Nanobody substitutions against a Legionellales competence protein

The target is a competence protein from Legionellales, possibly a single domain of it. The binder is a nanobody that meets a mostly helical surface and its neighboring loops. Every structure and outcome here is a model's prediction, plausible but untested by experiment.

Target sequence: MTTRVFTYILFLMSATTSLFAADVPPKINMQPAPPLINLNSASGSSLLHAVKGIGLKRAQAIIHYREHNRAFTSVGDLALVPGIGKKFVQSHWQELQKTFTAEPIKKIT

Starting nanobody: QVQLQESGGGLVEAGGSLRLSCLGSGLVSRLHEMGWFRQAPGKEREFVASILLRFGITNYADSVKGRFTISRDNAKNTVYLQMSSLKPEDTAVYYCAGRAGNYFDVWGQGTQVTVSS

Folding the sequences together gives this model.
């Protein structure tokens, strides 16, 4: 009998703690909705001028790299592409990371 | 899953220095970028610095350029924030964050940095 009374008290106190909004994502991570250009699947025409400084030669280099090497695992992997390199990625990082993604391509069996 | 744990926060006098550490555990090989964010009372969380883990390419908020240095030790799965010339306005909770996809979606619990005048 006495045990049930303590259960009521604990249950009421727990009901006031429903403010576990810990699942609310940080405001800094508000993400844009536009579709990103996947480096692993994008056409040359989609890559061309997607970011200032990606002209025909760099767009072709991206495609050549993914076809003759491994797929991109991150947008930062553009630093490995001959004709792009680390300096380009550093100076354009804000635009690159909001323009491109490096998603795995789902294979068709 | 990846877990991040900050350390090195504390109280320091203005003009002083402090080094924050962020230890990654679990599937840390999935992260391609780690960084630091901070949140002062009553303000939005703001970007401080980040590093591309494979290439060592760094990025800084304008407010910390020349005073803060981000670095990494990939063998230890650790990223550091060396803070110098600290100001009272640098007082905040500092969060380590990791990016595996398009967003910083892995977060530490934060470490308090208090800069007294």
């Amino acid at each position: 009998m006495t045990t049930r009374v303590f259960t009521y008290i604990l249950f009421l106190m727990s009901a006031t703690t429903s403010l576990f909004a810990a699942d609310v994502p940080p405001k800094i991570n508000m993400q844009p909705a536009p579709p990103l250009i996947n480096l692993n699947s994008a056409s040359g025409s989609s890559l061309l001028h997607a970011v200032k400084g990606i002209g025909l030669k760099r767009a072709q280099a991206i495609i050549h790299y993914r076809e003759h090497n491994r797929a991109f695992t991150s947008v930062g992997d553009l630093a490995l592409v001959p004709g792009i390199g680390k300096k380009f990625v550093q100076s354009h990082w804000q635009e690159l990371q909001k323009t491109f993604t490096a998603e795995p391509i789902k294979k068709i069996t | 899953q990846v877990q991040l744990q900050e350390s090195g926060g504390g109280l320091v006098e203005a003009g002083g220095s402090l080094r924050l550490s962020c230890l990654g555990s679990g599937l840390v090989s999935r992260l391609h970028e780690m960084g630091w964010f901070r949140q002062a009372p009553g303000k939005e969380r703001e970007f401080v610095a980040s590093i591309l883990l494979r290439f060592g390419i760094t990025n800084y908020a304008d407010s910390v350029k020349g005073r803060f240095t981000i670095s990494r030790d990939n063998a230890k799965n650790t990223v550091y924030l060396q803070m110098s010339s600290l100001k009272p306005e640098d007082t905040a909770v500092y969060y380590c964050a990791g990016r595996a996809g398009n967003y910083f979606d892995v977060w530490g619990q934060g470490t308090q940095v208090t800069v007294s005048s």

Numbering runs sequentially along each chain, without an antibody scheme. Initially, the binder's CDR2 covers target residues from Gly76 to Trp93, CDR1 meets Ser74 and Trp93, and CDR3 reaches Gln31, Leu36 and Thr101. The framework touches target Pro26 and Ile28. Each candidate carries substitutions in the parent, the best nanobody so far, and is compared with it.

1. With histidine 32 to threonine and phenylalanine 55 to tryptophan, the candidate is predicted to fall far below the parent. In the parent, His32 in CDR1 rests against target Ser74, and Phe55 in CDR2 against target Gly76, Asp77, Ala79 and Leu80. The candidate cannot be placed reliably. Tryptophan may be too bulky here, though threonine could also be responsible.

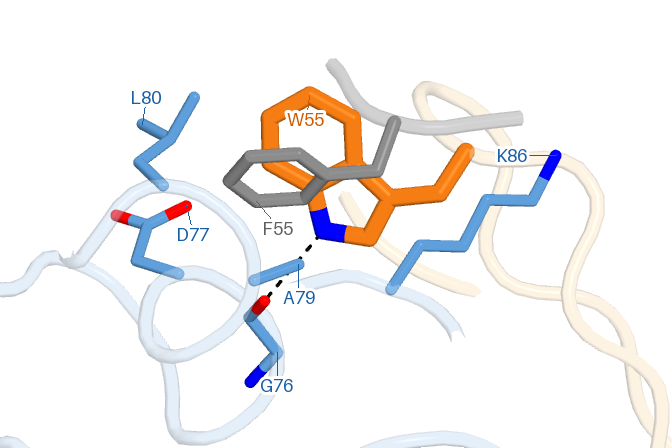
Phenylalanine 55 to tryptophan beside target Gly76, Asp77, Ala79, Leu80 and Lys86, with the old side chain gray, the new one orange and target residues blue. Throughout, dashed lines are the polar contacts of just the one model drawn; only those that persist from model to model count as bonds in the text.

2. Changing phenylalanine 55 to histidine and asparagine 102 to histidine strengthens predicted binding. His55 keeps a flat ring and a backbone hydrogen bond to target Lys86, adding bonds to Asp77 and the Gly76 backbone. In CDR3, His102 retains contact with target Leu36, touches Lys98 and trades asparagine's bond to Thr101 for bonds to the side chain and backbone of Gln97. The binder repositions, and its Tyr103 leaves target Gln31. Either histidine could supply the gain, and both carry forward.

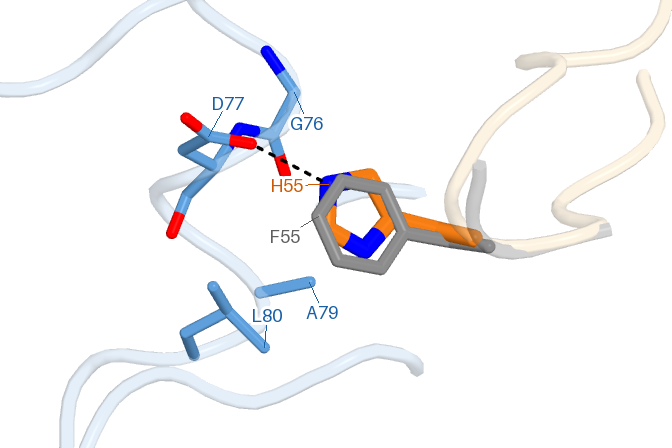
Phenylalanine 55 to histidine beside target Gly76, Asp77, Ala79 and Leu80, with the old binder superimposed on the new pose.

3. Once histidine 55 to phenylalanine and histidine 102 to arginine are introduced, the nanobody becomes a much weaker binder in the model. No dependable complex emerges. Phenylalanine cannot make histidine's side-chain hydrogen bonds, but it was accommodated in the starting design. Suspicion therefore leans toward Arg102, whose long, charged side chain may fit poorly between target Leu36 and Gln97.

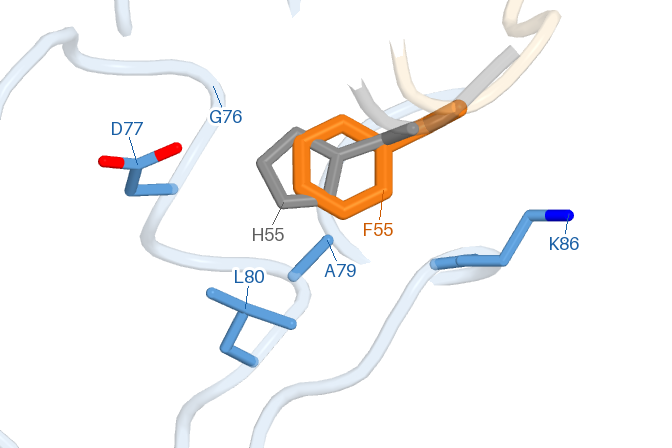
Histidine 55 to phenylalanine near target Gly76, Asp77, Ala79, Leu80 and Lys86.

4. When arginine 99 to lysine and tyrosine 103 to phenylalanine are modeled, the complex is destabilized. Both lie in CDR3. Lys99 keeps a hydrogen bond to target Gln97 but loses arginine's packing there, perhaps because it lacks the flat guanidinium group. Tyr103 lies against target Asn29, whereas Phe103 only grazes Asn29 and Gln31. Either loss could matter, and the parent stays.

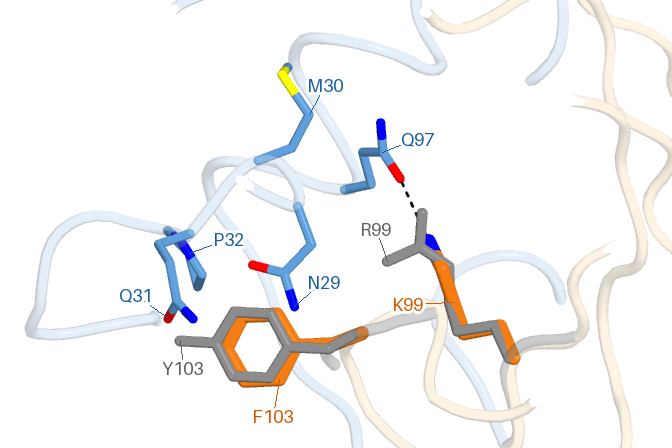
Arginine 99 to lysine and tyrosine 103 to phenylalanine with target Asn29, Met30, Gln31, Pro32 and Gln97, the old binder overlaid on the new pose.

5. The expected effect on affinity of histidine 32 to tyrosine and histidine 102 to asparagine is strongly detrimental. The model finds no convincing arrangement. Tyrosine enlarges the ring beside target Ser74, and asparagine removes the ring that engages Leu36 and Gln97. Since Asn102 was accommodated in the starting design, its cost, if any, may depend on its surroundings.

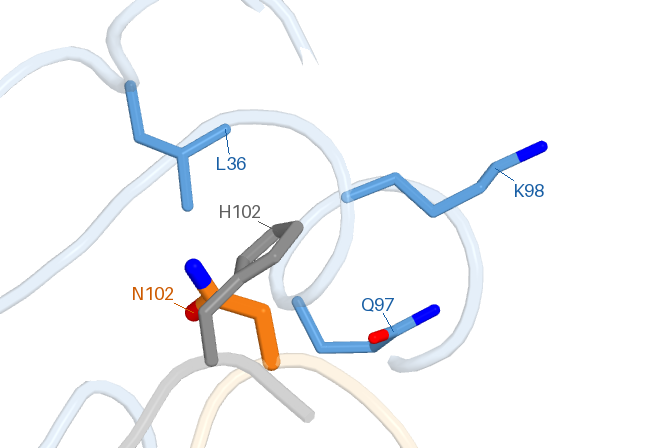
Histidine 102 to asparagine near target Leu36, Gln97 and Lys98.

6. Pairing isoleucine 57 to asparagine with tyrosine 103 to tryptophan seems to diminish predicted affinity sharply. The parent's Ile57, in CDR2, nestles against target Lys86, Val89 and Gln90, where a polar amide probably suits the carbon-rich surface less well. Tryptophan also adds bulk near target Asn29. With the binding geometry unresolved, the two effects cannot be separated.

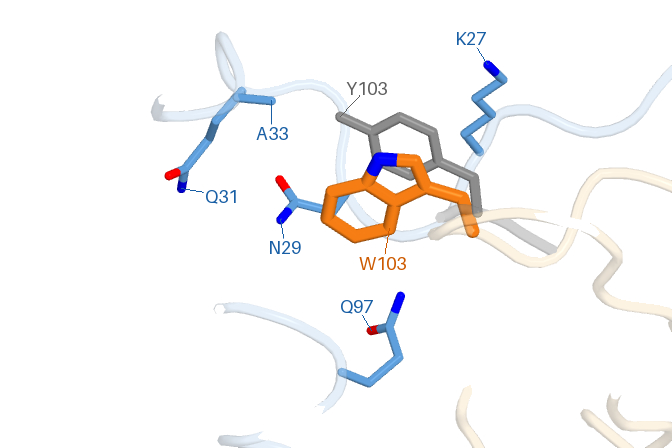
Tyrosine 103 to tryptophan near target Lys27, Asn29, Gln31, Ala33 and Gln97, with the variant superimposed on the parent's pose.

7. With threonine 58 to valine and tyrosine 103 to aspartate, the candidate is predicted to outperform the parent. Thr58 in CDR2 bonds through its backbone to target Gln90, which the similarly shaped valine only brushes. Asp103 gives up tyrosine's contact with target Asn29 and finds no lasting partner. The binder moves, and its Arg99 loses a hydrogen bond to target Gln97. These contacts do not explain the gain. Both substitutions enter the parent.

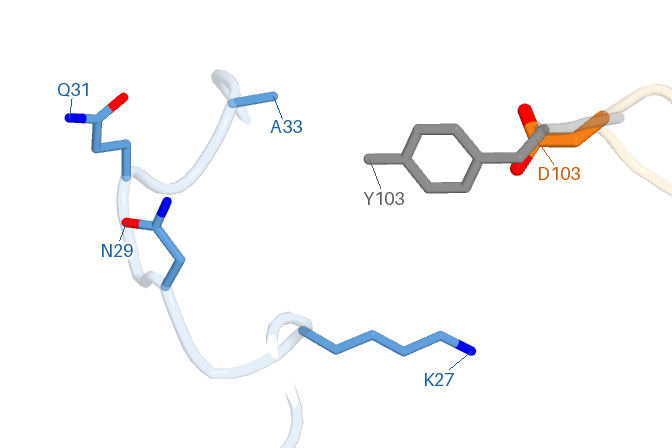
Tyrosine 103 to aspartate near target Lys27, Asn29, Gln31 and Ala33.

8. Changing leucine 52 to valine and histidine 55 to aspartate greatly weakens predicted binding. The candidate has no trustworthy placement. Leu52 in CDR2 leans on target Trp93, which the shorter valine may not reach. Aspartate removes the ring at 55 and would put a negative charge beside target Asp77, a plausible source of repulsion.

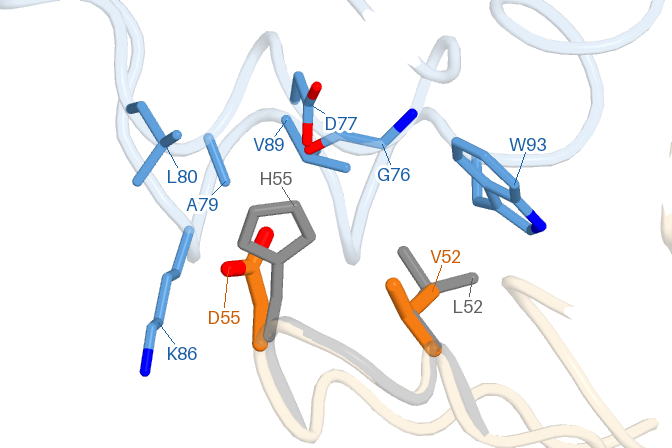
Leucine 52 to valine and histidine 55 to aspartate, overlaid on the parent's pose, with target Gly76, Asp77, Ala79, Leu80, Lys86, Val89 and Trp93.

9. Once glutamate 33 to aspartate and arginine 99 to glutamine are introduced, the nanobody is expected to bind far more weakly. In the parent, Glu33 in CDR1 both touches and hydrogen-bonds to target Trp93, while Arg99 lies along target Gln97. Both replacements are shorter and may fall short of those partners, although the model offers no reliable complex to check.

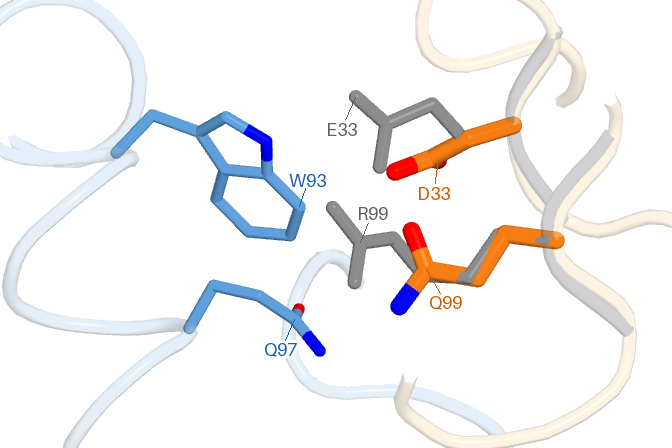
Glutamate 33 to aspartate and arginine 99 to glutamine, overlaid on the parent's pose, with target Trp93 and Gln97.

10. When histidine 55 to tryptophan and histidine 102 to valine are modeled, the complex is severely destabilized. Its geometry is left uncertain. Tryptophan may crowd the patch around target Gly76, as suspected in candidate 1. Valine could offer target Leu36 a hydrophobic contact, but its side chain cannot hydrogen-bond to Gln97.

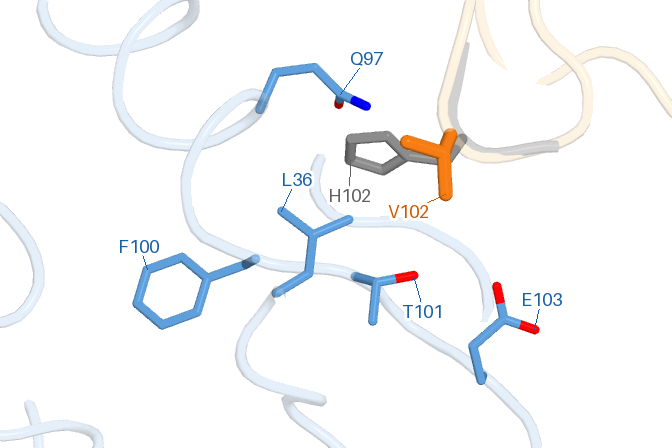
Histidine 102 to valine, overlaid on the parent's pose, near target Leu36, Gln97, Phe100, Thr101 and Glu103.

11. The expected effect on affinity of histidine 55 to phenylalanine and histidine 102 to arginine, now alongside Val58 and Asp103, is strongly detrimental. As in candidate 3, no credible binding mode appears. The newer parent does not rescue this pair, which replaces the histidines bonded to target Asp77 and Gln97.

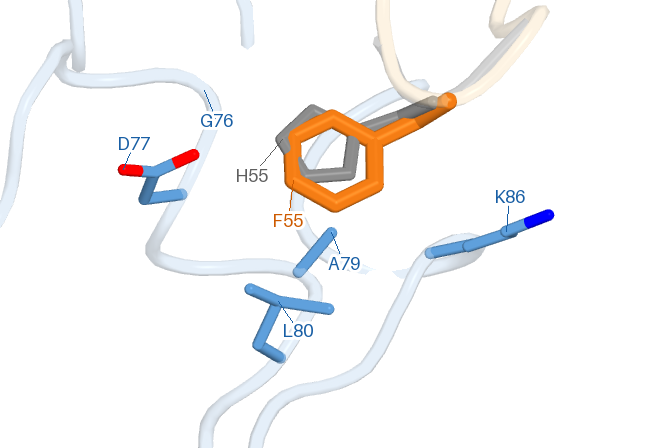
Histidine 55 to phenylalanine, overlaid on the parent's pose, near target Gly76, Asp77, Ala79, Leu80 and Lys86.

12. Combining isoleucine 57 to threonine with arginine 99 to leucine seems to cut predicted affinity steeply. The model cannot settle on a complex. Threonine keeps isoleucine's branching but offers less hydrophobic surface to target Val89, and leucine lacks arginine's reach and polarity beside target Gln97. Either could account for the loss.

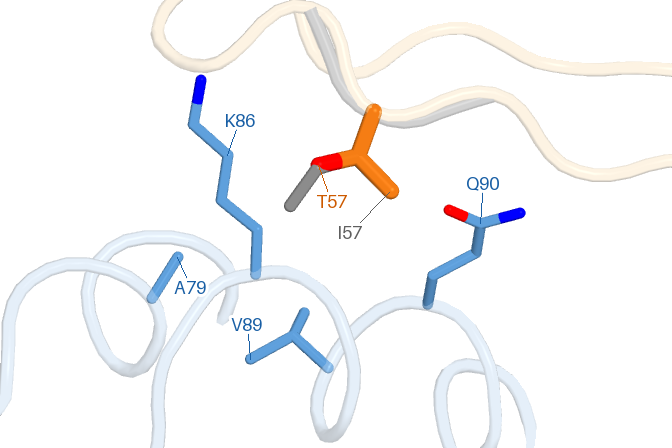
Isoleucine 57 to threonine, overlaid on the parent's pose, near target Ala79, Lys86, Val89 and Gln90.

13. With histidine 55 to phenylalanine and asparagine 59 to isoleucine, the candidate is predicted to surpass the parent. Phe55 gives up hydrogen bonds to target Gly76 and Asp77 but covers the same patch, adds packing against Lys86 and keeps its backbone bond there. In CDR2, Asn59 touches only target Trp93, while Ile59 also reaches Gln90. Broader nonpolar contact may explain the gain, and both substitutions are retained. This also points toward Arg102 as the difficulty in candidates 3 and 11, without isolating it.

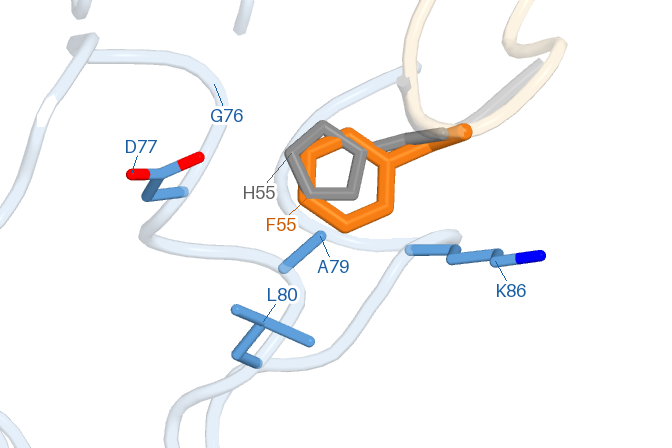
Histidine 55 to phenylalanine among target Gly76, Asp77, Ala79, Leu80 and Lys86.

14. Changing glutamate 33 to glycine and arginine 99 to threonine drastically weakens predicted binding. No well-defined complex results. Glycine removes the side chain bonded to target Trp93, and threonine is probably too short to lie along target Gln97. As in candidate 9, both positions shrink together, so their contributions remain entangled.

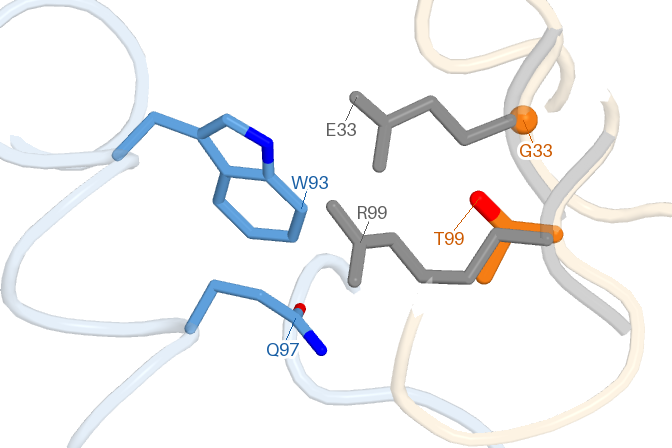
Glutamate 33 to glycine and arginine 99 to threonine, overlaid on the parent's pose, with target Trp93 and Gln97.

15. Once arginine 54 to tyrosine and histidine 102 to proline are introduced, the nanobody becomes a far weaker binder in the model. Its placement is unreliable. Tyrosine cannot reproduce the salt bridge from Arg54, in CDR2, to target Asp77. Proline restricts the loop and lacks both a backbone NH and a polar side chain, so it probably disrupts bonding to target Gln97.

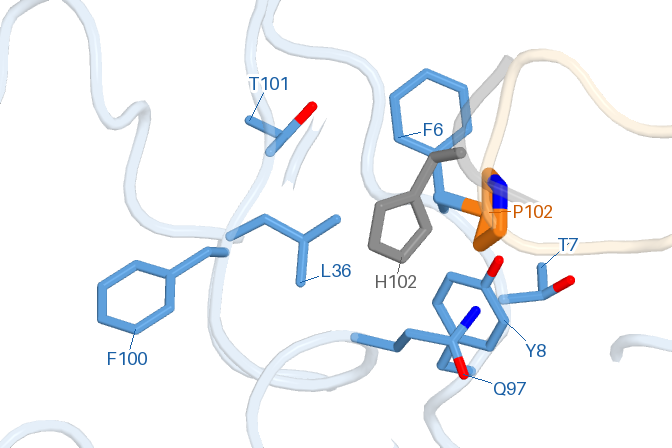
Histidine 102 to proline, drawn with target Phe6, Thr7, Tyr8, Leu36, Gln97, Phe100 and Thr101.

16. When histidine 32 to tyrosine and histidine 102 to glycine are modeled, the complex is greatly destabilized. Tyr32 keeps contact with target Ser74 and adds Trp93, but Gly102 retains none of histidine's interactions with target Leu36 and Gln97. Elsewhere, binder Arg99 regains its hydrogen bond to Gln97, and Ile59 loses touch with target Gln90. Losing His102 is the likelier cause, here and perhaps in candidate 5.

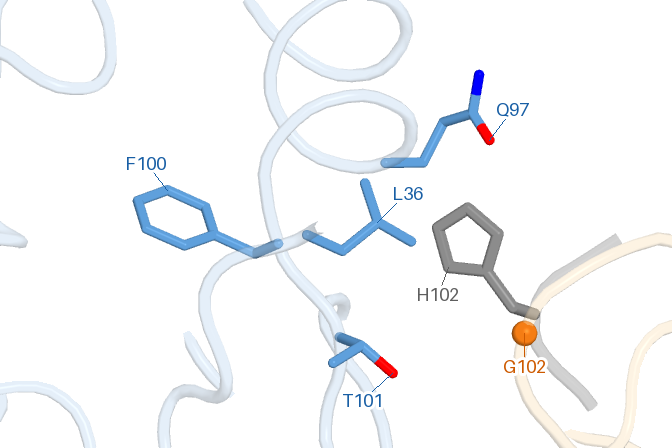
Histidine 102 to glycine near target Leu36, Gln97, Phe100 and Thr101.

Candidate 13 is the best design overall, with a confidently modeled interface and a predicted standing far above the start. It differs from the start by Val58, Ile59, His102 and Asp103.

Final nanobody: QVQLQESGGGLVEAGGSLRLSCLGSGLVSRLHEMGWFRQAPGKEREFVASILLRFGIVIYADSVKGRFTISRDNAKNTVYLQMSSLKPEDTAVYYCAGRAGHDFDVWGQGTQVTVSS

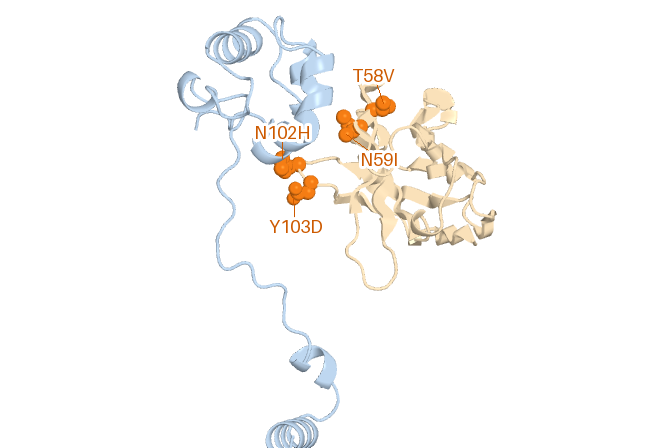
The final complex, with the target pale blue, the binder pale orange and side chains that differ from the start as orange spheres.

Against this target, the predictions favor a largely hydrophobic CDR2: a phenylalanine or histidine ring at 55 over target Gly76 to Leu80, isoleucine at 57 against Val89, and Leu52 and Ile59 against Trp93. Around it, they favor binder Arg54 paired with target Asp77, Glu33 bonded to Trp93, and His32 beside Ser74. Backbone hydrogen bonds from binder positions 55 and 58 reach target Lys86 and Gln90. In CDR3, they favor Arg99 along target Gln97 and His102 bridging Leu36 and Gln97, while an aromatic residue at 103 appears dispensable.

They argue against tryptophan or aspartate at 55, polar residues at 57, shorter side chains at 33, 52 or 99, losing the charge at 54, and especially replacing His102, since every candidate that does so fares far worse. All substitutions come in pairs, so each single-position preference remains an inference.